# Editing a nanobody against BolA

The target is the DNA-binding transcriptional regulator BolA, from Alphaproteobacteria.

Target sequence: MKRLDKIHSILSQALKPISIKITDDSDLHVGHAEASGAGETHFRLEIISEEFTNKTRVDRERLIHSLLADEFAAGLHSISIKASSPNDN

Starting nanobody, numbered sequentially along the chain: QVQLVESGGGSVQAGGSLRLSCAASGTTSSIFEMGWFRQAPGKEREGVAALLPGSGFTYYADSVKGRFTVSLDNAKNTVYLQMNSLKPEDTALYYCAAMTKFPDSSFDEAEYDYWGQGTQVTVSA

The predicted pose of the binder on its target:
């Protein structure tokens, strides 16, 4: 299973998002040694979930990072997060 | 089952730097988050900086952002707080703390299970 699919599965199960979009940005990180060949190291996440209601931006990122701990251990280097609740803005 | 020992405190003039260390021992694999808190005389204890060992994610209180950096040495089970551009307002007793439960809120003292004894930092004008 590709890391993008694992991230999607983990976050969908835990957060039941209204909207989720994940982009593999590994090829766009100039200066990171190369096309590692595999990619799957740098991602962007846009996610909307009721679970983020009444959470600060920091708390939303803490939650996502804790849910993805195994992926970080397996080779995920970074994830850029835009996390919203339906009532944000 | 987790023990935390802080070190590196001391006195420094304003604008100076100090590096605090927090050595963790015991069942350290159960730690979800490590944080630094501080308490100035006559004030409530406040969160300063924290790190999630699993992902390396870090976050900071607004009052120290850009001046303090938290980092982890996994081989030594030691968290560091590098404090630069120190101000007299940073004078406090600094505590290391560890959380072994799933996190709910940032800098919430009730979520931290283990605490060190504290190390004094004094910044003179």
């Amino acid at each position: 299973m590709k890391r993008l699919d694992k991230i999607h599965s983990i976050l969908s199960q835990a957060l039941k998002p209204i909207s989720i979009k994940i982009t593999d940005d590994s090829d766009l990180h100039v200066g990171h040694a190369e096309a590692s060949g595999a990619g799957e190291t740098h991602f962007r996440l846009e996610i909307i979930s009721e679970e983020f209601t009444n959470k600060t931006r920091v708390d939303r990122e803490r939650l996502i990072h804790s849910l993805l701990a195994d992926e970080f251990a397996a080779g995920l280097h970074s994830i850029s997060i835009k996390a919203s609740s339906p009532n944000d803005n | 089952q987790v023990q935390l020992v802080e070190s590196g405190g001391g006195s420094v003039q304003a604008g100076g730097s100090l590096r605090l260390s927090c050595a963790a021992s015991g069942t350290t694999s159960s730690i979800f988050e490590m944080g630094w808190f501080r308490q100035a005389p006559g004030k409530e204890r406040e969160g300063v900086a924290a790190l999630l060992p699993g992902s390396g994610f870090t976050y900071y209180a607004d009052s120290v952002k850009g001046r303090f950096t938290v980092s982890l040495d996994n081989a030594k089970n030691t968290v560091y707080l590098q404090m630069n551009s120190l101000k007299p307002e940073d004078t406090a007793l600094y505590y290391c703390a560890a959380m072994t439960k799933f996190p709910d809120s940032s800098f919430d003292e009730a979520e931290y299970d283990y605490w060190g004894q504290g190390t004094q930092v004094t910044v003179s004008a």

All structures and effects on binding described here are computed rather than measured.

## CDR2 and CDR3 side chains

What happens when round 1 changes the nanobody's Pro53 to Val, in CDR2?

Prediction: Computed binding goes down, and the starting design stays. Pro53 has no consistent contact with BolA, yet with valine the nanobody cannot be placed reliably on the target. Contacts do not explain this, though proline's rigid ring may help shape the loop.

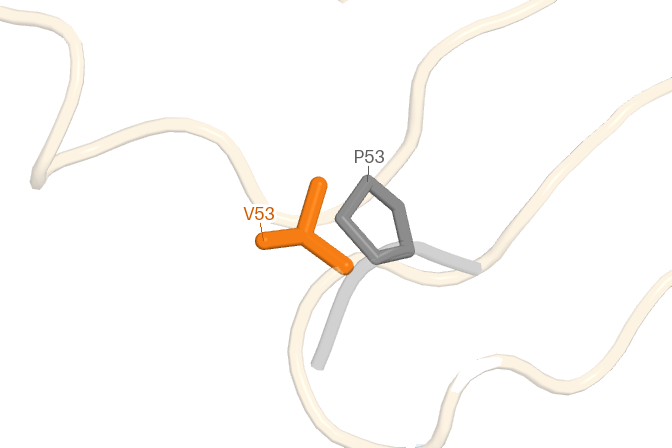
Pro53 to Val, with no target residue near enough to draw; close-ups show old side chains in gray, new ones in orange and target residues in blue. Each close-up shows one of several predicted models, with close polar atoms joined by dashes; a bond that most other predictions lack is treated as absent in the text.

How does Ser106 to Arg, in CDR3, fare in round 2?

Prediction: The edit is predicted to impair binding and is dropped. Ser106 hydrogen-bonds to BolA's Asp59 through both backbone and side chain, and rests against the target's Arg62. The variant has no dependable binding position, perhaps because a long side chain crowds this spot.

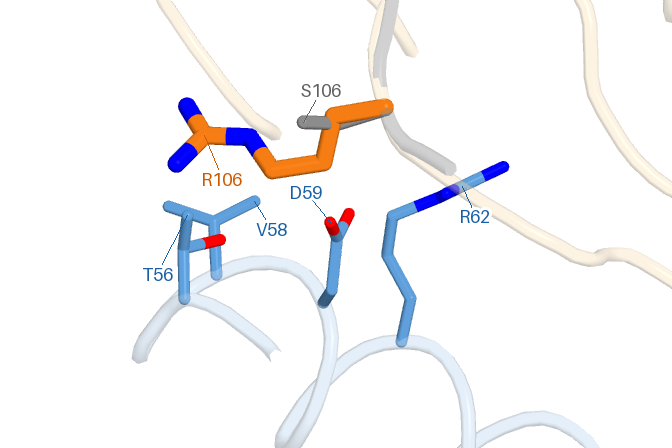
Ser106 to Arg, overlaid on the earlier pose beside target Thr56, Val58, Asp59 and Arg62.

Round 3 tries Ser55 to Arg in CDR2. What follows?

Prediction: Computed binding falls, so serine stays. It hydrogen-bonds to BolA's His65 and lies against both that ring and Phe72. Arginine leaves the docking uncertain and may be too large to sit beside these rings.

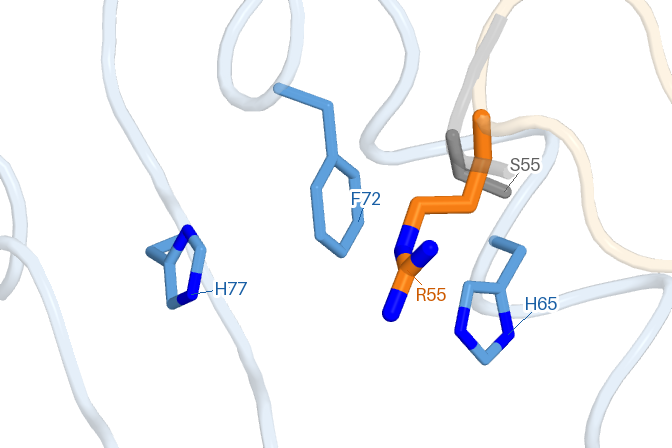
Ser55 to Arg, with target His65, Phe72 and His77.

What about Ser55 to Leu in round 4?

Prediction: This too is predicted to impair binding and is set aside. Leucine lacks the hydroxyl that serine offers BolA's His65, and no clear arrangement of the complex emerges. Since both a charged and a hydrophobic replacement fare worse, small size may be what matters here.

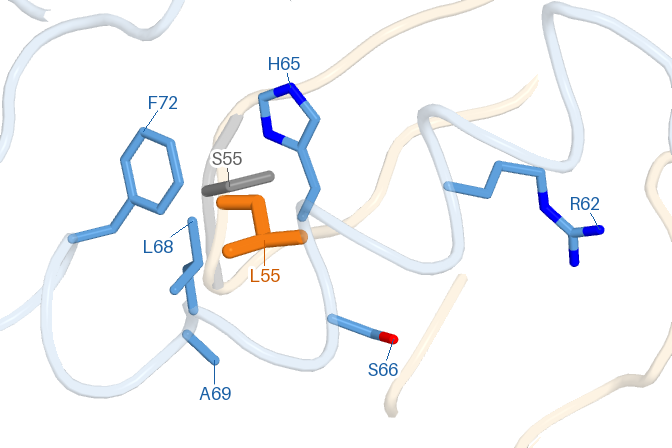
Ser55 to Leu, overlaid on the earlier pose near target His65, Ala69 and Phe72.

## Both loops along the target's helix

Round 5 combines Leu52 to Ile and Phe57 to Trp in CDR2 with Pro103 to Val in CDR3. What is the effect?

Prediction: Computed binding goes down, and none of the edits is kept. In the starting design, Leu52 and Phe57 both lean on BolA's Arg62 and His65, Phe57 also reaches its Glu61, and Pro103 meets its Ser66. The variant's contacts are uncertain. A differently branched chain and a larger ring could disturb the fit, but no single edit can be blamed.

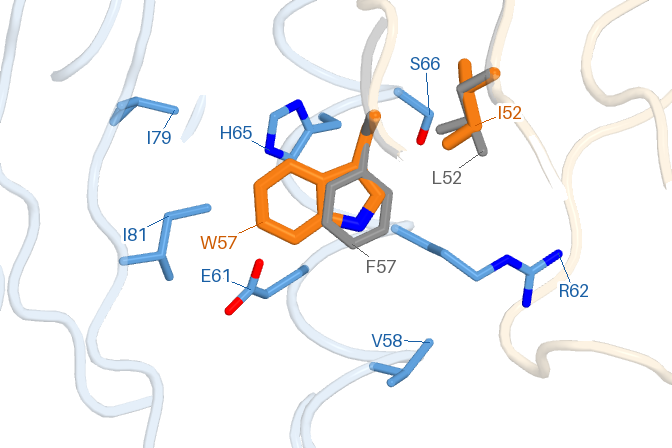
Phe57 to Trp and Leu52 to Ile, overlaid on the earlier pose near target Glu61, Arg62 and His65.

What do Phe57 to Tyr, Pro103 to Ile and Ser105 to Tyr do in round 6?

Prediction: Together they are predicted to impair binding, so the starting design stands. Ser105, in CDR3, makes a backbone hydrogen bond to BolA's Arg62, which the nanobody's Phe57 also touches. Every replacement adds bulk, which may be why the variant finds no convincing fit.

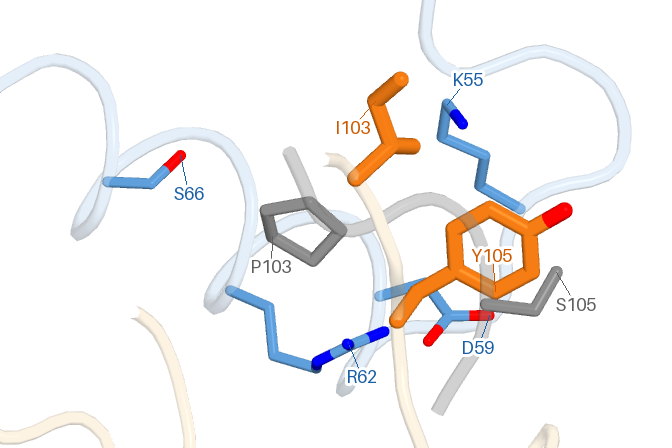
Ser105 to Tyr and Pro103 to Ile, overlaid on the earlier pose near target Asp59, Arg62 and Ser66.

Where does round 7 lead, with Phe57 to Tyr, Asp104 to Arg and Ser106 to Tyr?

Prediction: Computed binding drops, and the edits are discarded. Asp104, in CDR3, forms a salt bridge with BolA's Lys55, which arginine cannot do, while tyrosine is much larger than the serine beside the target's Asp59. Charge or crowding could be responsible, but the modelled complex is too uncertain to tell.

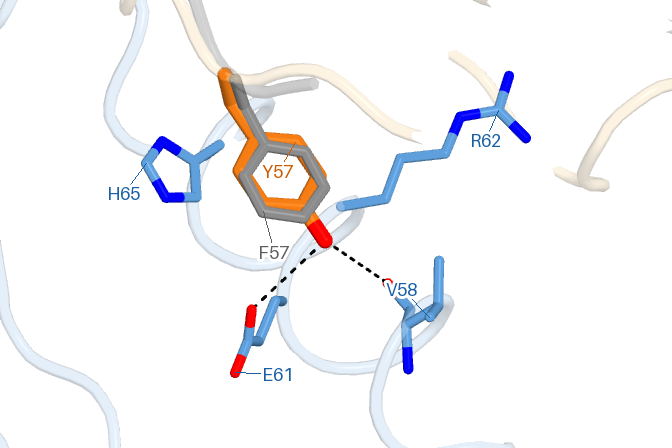
Phe57 to Tyr, with target Val58, Glu61, Arg62 and His65.

## The CDR3 loop

In round 8, what comes of Phe102 to Val, Pro103 to Gln and Ser106 to Gln?

Prediction: The set is predicted to impair binding and is not carried forward. Phe102 covers BolA's Leu63 and Ser66, with Pro103 touching the same serine. The variant cannot be positioned with confidence. Valine offers less hydrophobic surface and glutamine needs more room than Ser106, though these effects are not separated.

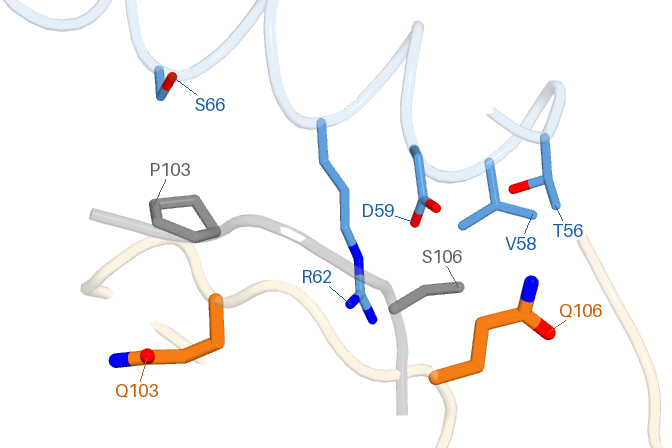
Ser106 to Gln and Pro103 to Gln, near target Asp59, Arg62 and Ser66.

What does Asp104 to Gly do in round 9?

Prediction: Computed binding goes up, making this the best design so far. The salt bridge to BolA's Lys55 disappears. Gly104 instead makes a backbone hydrogen bond to the target's Arg62, while the nanobody's Ser105 loses its own. Glycine allows backbone angles that other residues resist, so it may let the loop settle more comfortably against the arginine.

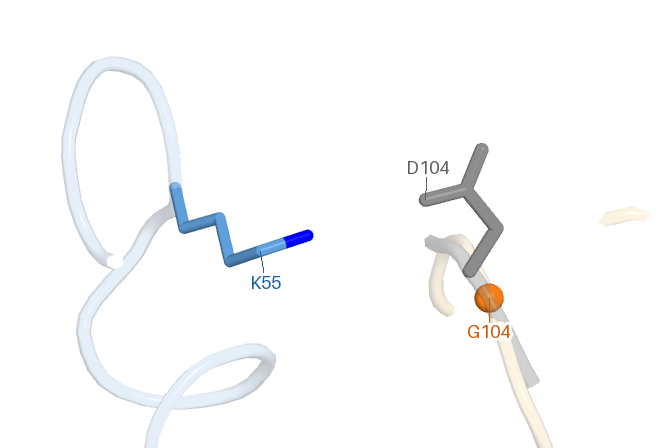
Asp104 to Gly, with target Lys55.

With Gly104 in place, how does Pro103 to Ala fare in round 10?

Prediction: It is predicted to improve binding and is kept. Proline's contact with BolA's Ser66 gives way to a backbone hydrogen bond from Ala103 to the target's Arg62. The nanobody's Phe102 now touches that arginine too, while Leu52 and Phe57 lose contact with it and Tyr59 loses its hydrogen bond to it. Removing the proline ring seems to shift the hold on Arg62 toward CDR3.

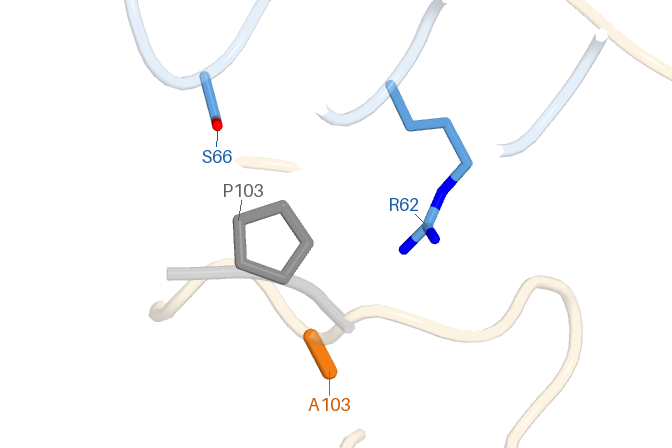
Pro103 to Ala, with target Arg62 and Ser66.

Round 11 adds Ser106 to Gly to the design carrying Ala103 and Gly104. What results?

Prediction: Computed binding is about unchanged, so Ser106 remains. In the best design so far, its only steady contact is a backbone hydrogen bond to BolA's Asp59, and glycine preserves that. The nanobody's Phe57 also regains contact with the target's Arg62. Taken with round 2, this suggests that small size matters more here than the hydroxyl.

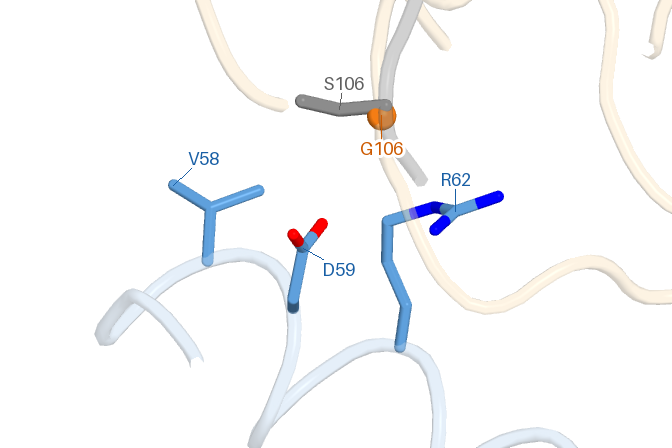
Ser106 to Gly, with target Val58, Asp59 and Arg62.

## Across the binding face

What happens in round 12 with Phe32 to Asp in CDR1, Gly54 to Ala in CDR2 and Ser105 to Gly in CDR3?

Prediction: Computed binding rises, and all three edits join the best design so far. Asp32 gives up the phenylalanine's contact with BolA's Ser66 and finds no steady partner. Ala54 rests on the target's Ala69, where glycine only grazed its Phe72. Gly105 makes a backbone hydrogen bond to the target's Arg62, where serine only brushed that residue and Asp59.

Elsewhere in the nanobody, Leu52 picks up the contact with Ser66, Phe57 returns to Arg62 and Tyr59 hydrogen-bonds to it again, while Ser55 loses its bond to BolA's His65. A more pliable CDR3 and the added methyl group may both help, but neither is tested alone.

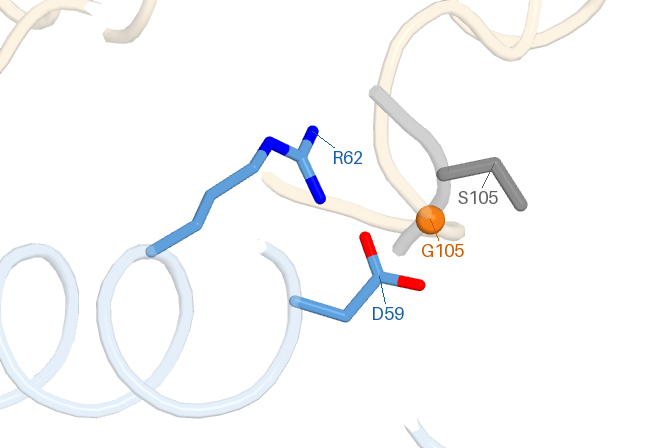
Ser105 to Gly, with target Asp59 and Arg62.

How does that design respond to Leu52 to Tyr, Phe57 to Tyr and Phe102 to Leu in round 13?

Prediction: Computed binding goes down sharply, and the edits are dropped. Tyr52 keeps leucine's contacts with BolA's His65 and Ser66, Tyr57 adds a hydrogen bond to the target's Glu61, and the nanobody's Ser55 bonds to His65 again. Leu102 still meets BolA's Arg62 and Ser66 but no longer reaches its Leu63. That lost hydrophobic contact may contribute, although the contacts hardly account for so large a fall.

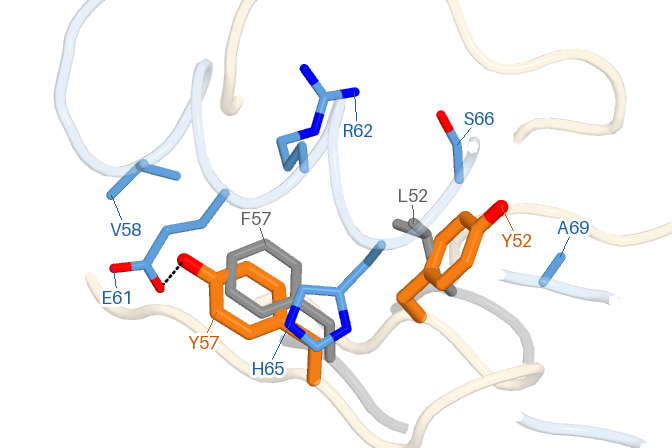
Phe57 to Tyr and Leu52 to Tyr, near target Glu61, Arg62, His65 and Ser66.

What is the effect of Leu52 to Arg, Ser55 to Asn and Gly104 to Lys in round 14?

Prediction: They are predicted to impair binding severely and are left behind. Before the edits, Leu52 and Ser55 both sit against BolA's His65, and Gly104 bonds to its Arg62. Afterward, no trustworthy placement emerges. Long, positive side chains might repel that arginine or crowd the loops.

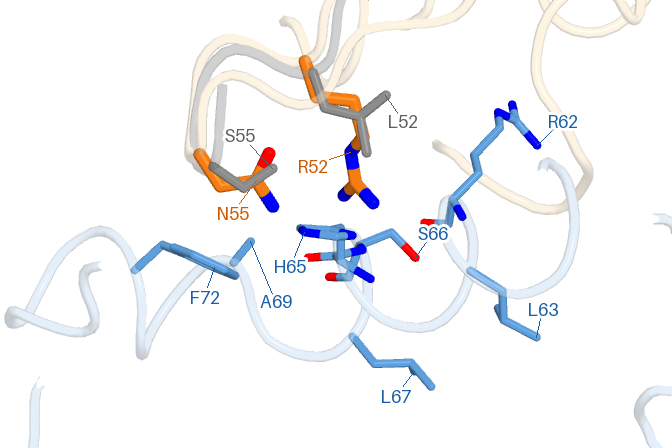
Leu52 to Arg and Ser55 to Asn, overlaid on the earlier pose near target Arg62, His65, Ser66 and Phe72.

Round 15 tests Phe102 to Tyr alone. What does it do?

Prediction: Computed binding declines, so phenylalanine stays. Either ring lies against BolA's Arg62, Leu63 and Ser66. With tyrosine, the nanobody's Ser55 regains its hydrogen bond to the target's His65, but the nanobody's Tyr59 loses its bond to Arg62. The extra hydroxyl may suit this partly hydrophobic patch poorly, or nudge the arginine out of position.

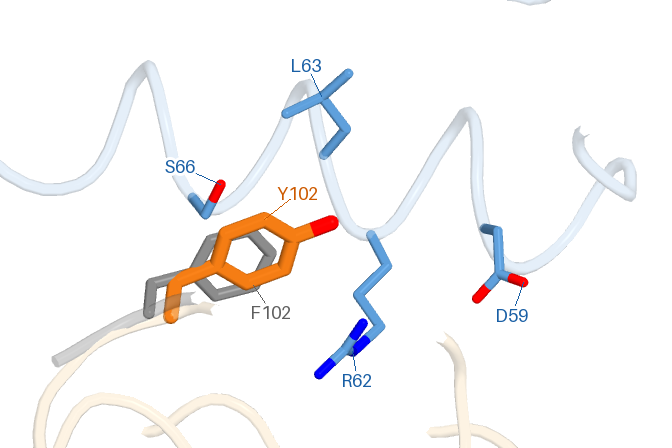
Phe102 to Tyr, with target Asp59, Arg62, Leu63 and Ser66.

And if round 16 combines Phe102 to Tyr with Ala103 to Glu and Ser106 to Asp?

Prediction: Computed binding falls steeply, and nothing is kept. Tyr102 and the nanobody's Leu52 both lose touch with BolA's Ser66, and Glu103 lacks alanine's backbone bond to the target's Arg62. Asp106 keeps the backbone bond to BolA's Asp59, but replaces the side-chain bond that serine makes in this design with a negative charge close to that aspartate. Repulsion and lost contacts plausibly outweigh a new salt bridge from the nanobody's Glu111 to Arg62.

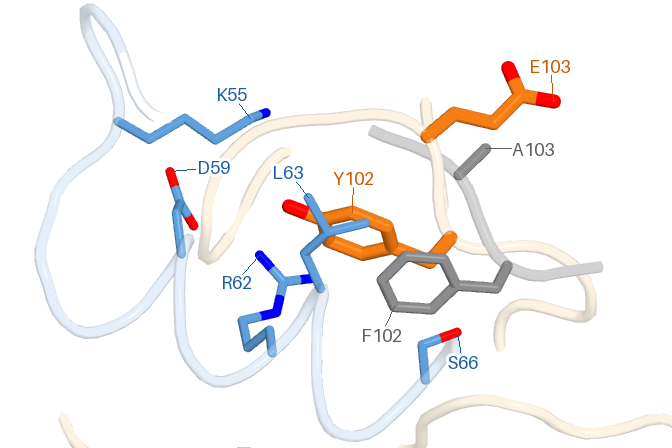
Phe102 to Tyr and Ala103 to Glu, near target Asp59, Arg62, Leu63 and Ser66.

What follows from Ala54 to Trp, Phe57 to Arg and Ser106 to Lys in round 17?

Prediction: The combination is predicted to impair binding greatly and is discarded. It replaces the small residues beside BolA's Ala69 and Asp59 with large ones, and removes the ring lying across the target's Glu61, Arg62 and His65. Crowding is a reasonable guess, but the variant's position is too unsettled to show new contacts.

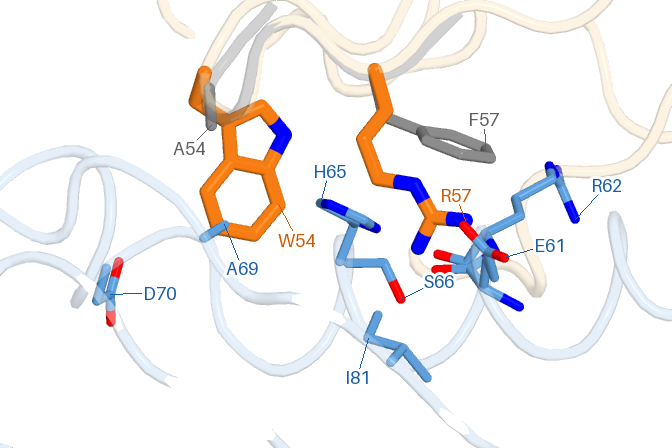
Phe57 to Arg and Ala54 to Trp, overlaid on the earlier pose near target Glu61, Arg62, His65 and Ala69.

## The whole interface

The best design overall comes from round 12 and carries Phe32 to Asp, Gly54 to Ala, Pro103 to Ala, Asp104 to Gly and Ser105 to Gly. Its computed binding is far better than that of the starting design, and its interface is predicted with confidence.

Final sequence: QVQLVESGGGSVQAGGSLRLSCAASGTTSSIDEMGWFRQAPGKEREGVAALLPASGFTYYADSVKGRFTVSLDNAKNTVYLQMNSLKPEDTALYYCAAMTKFAGGSFDEAEYDYWGQGTQVTVSA

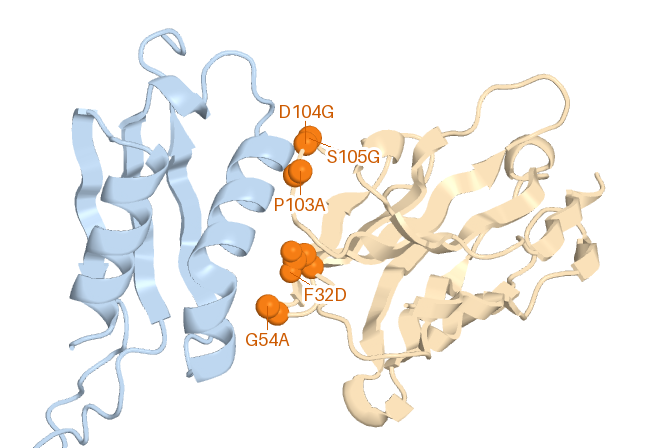
The final complex, with BolA in pale blue, the nanobody in pale orange and side chains that differ from the start as orange spheres.

What does BolA want from a binder?

The predictions favor a binder that surrounds the target's Arg62. On the nanobody, acidic Glu33 supplies a salt bridge, Tyr59 a hydrogen bond, and Phe57 and Phe102 aromatic surfaces, while small Ala103, Gly104 and Gly105 bond to the arginine through their backbone.

Around that center, they favor hydrophobic contacts from Phe102 to BolA's Leu63, from Leu52 to its His65 and Ser66, and possibly from Ala54 to its Ala69. Small residues suit nanobody position 55, beside the target's His65 and Phe72, and position 106, beside its Asp59. The nanobody's Pro53 appears worth keeping.

The predictions argue against long side chains at 55 or 106 and against tyrosine at 102. On the evidence of combined edits only, they also discourage added bulk or charge across 103 to 105, an acid next to BolA's Asp59, and the replacements tried at 52 and 57. An extra hydrogen bond or salt bridge does not by itself ensure better computed binding.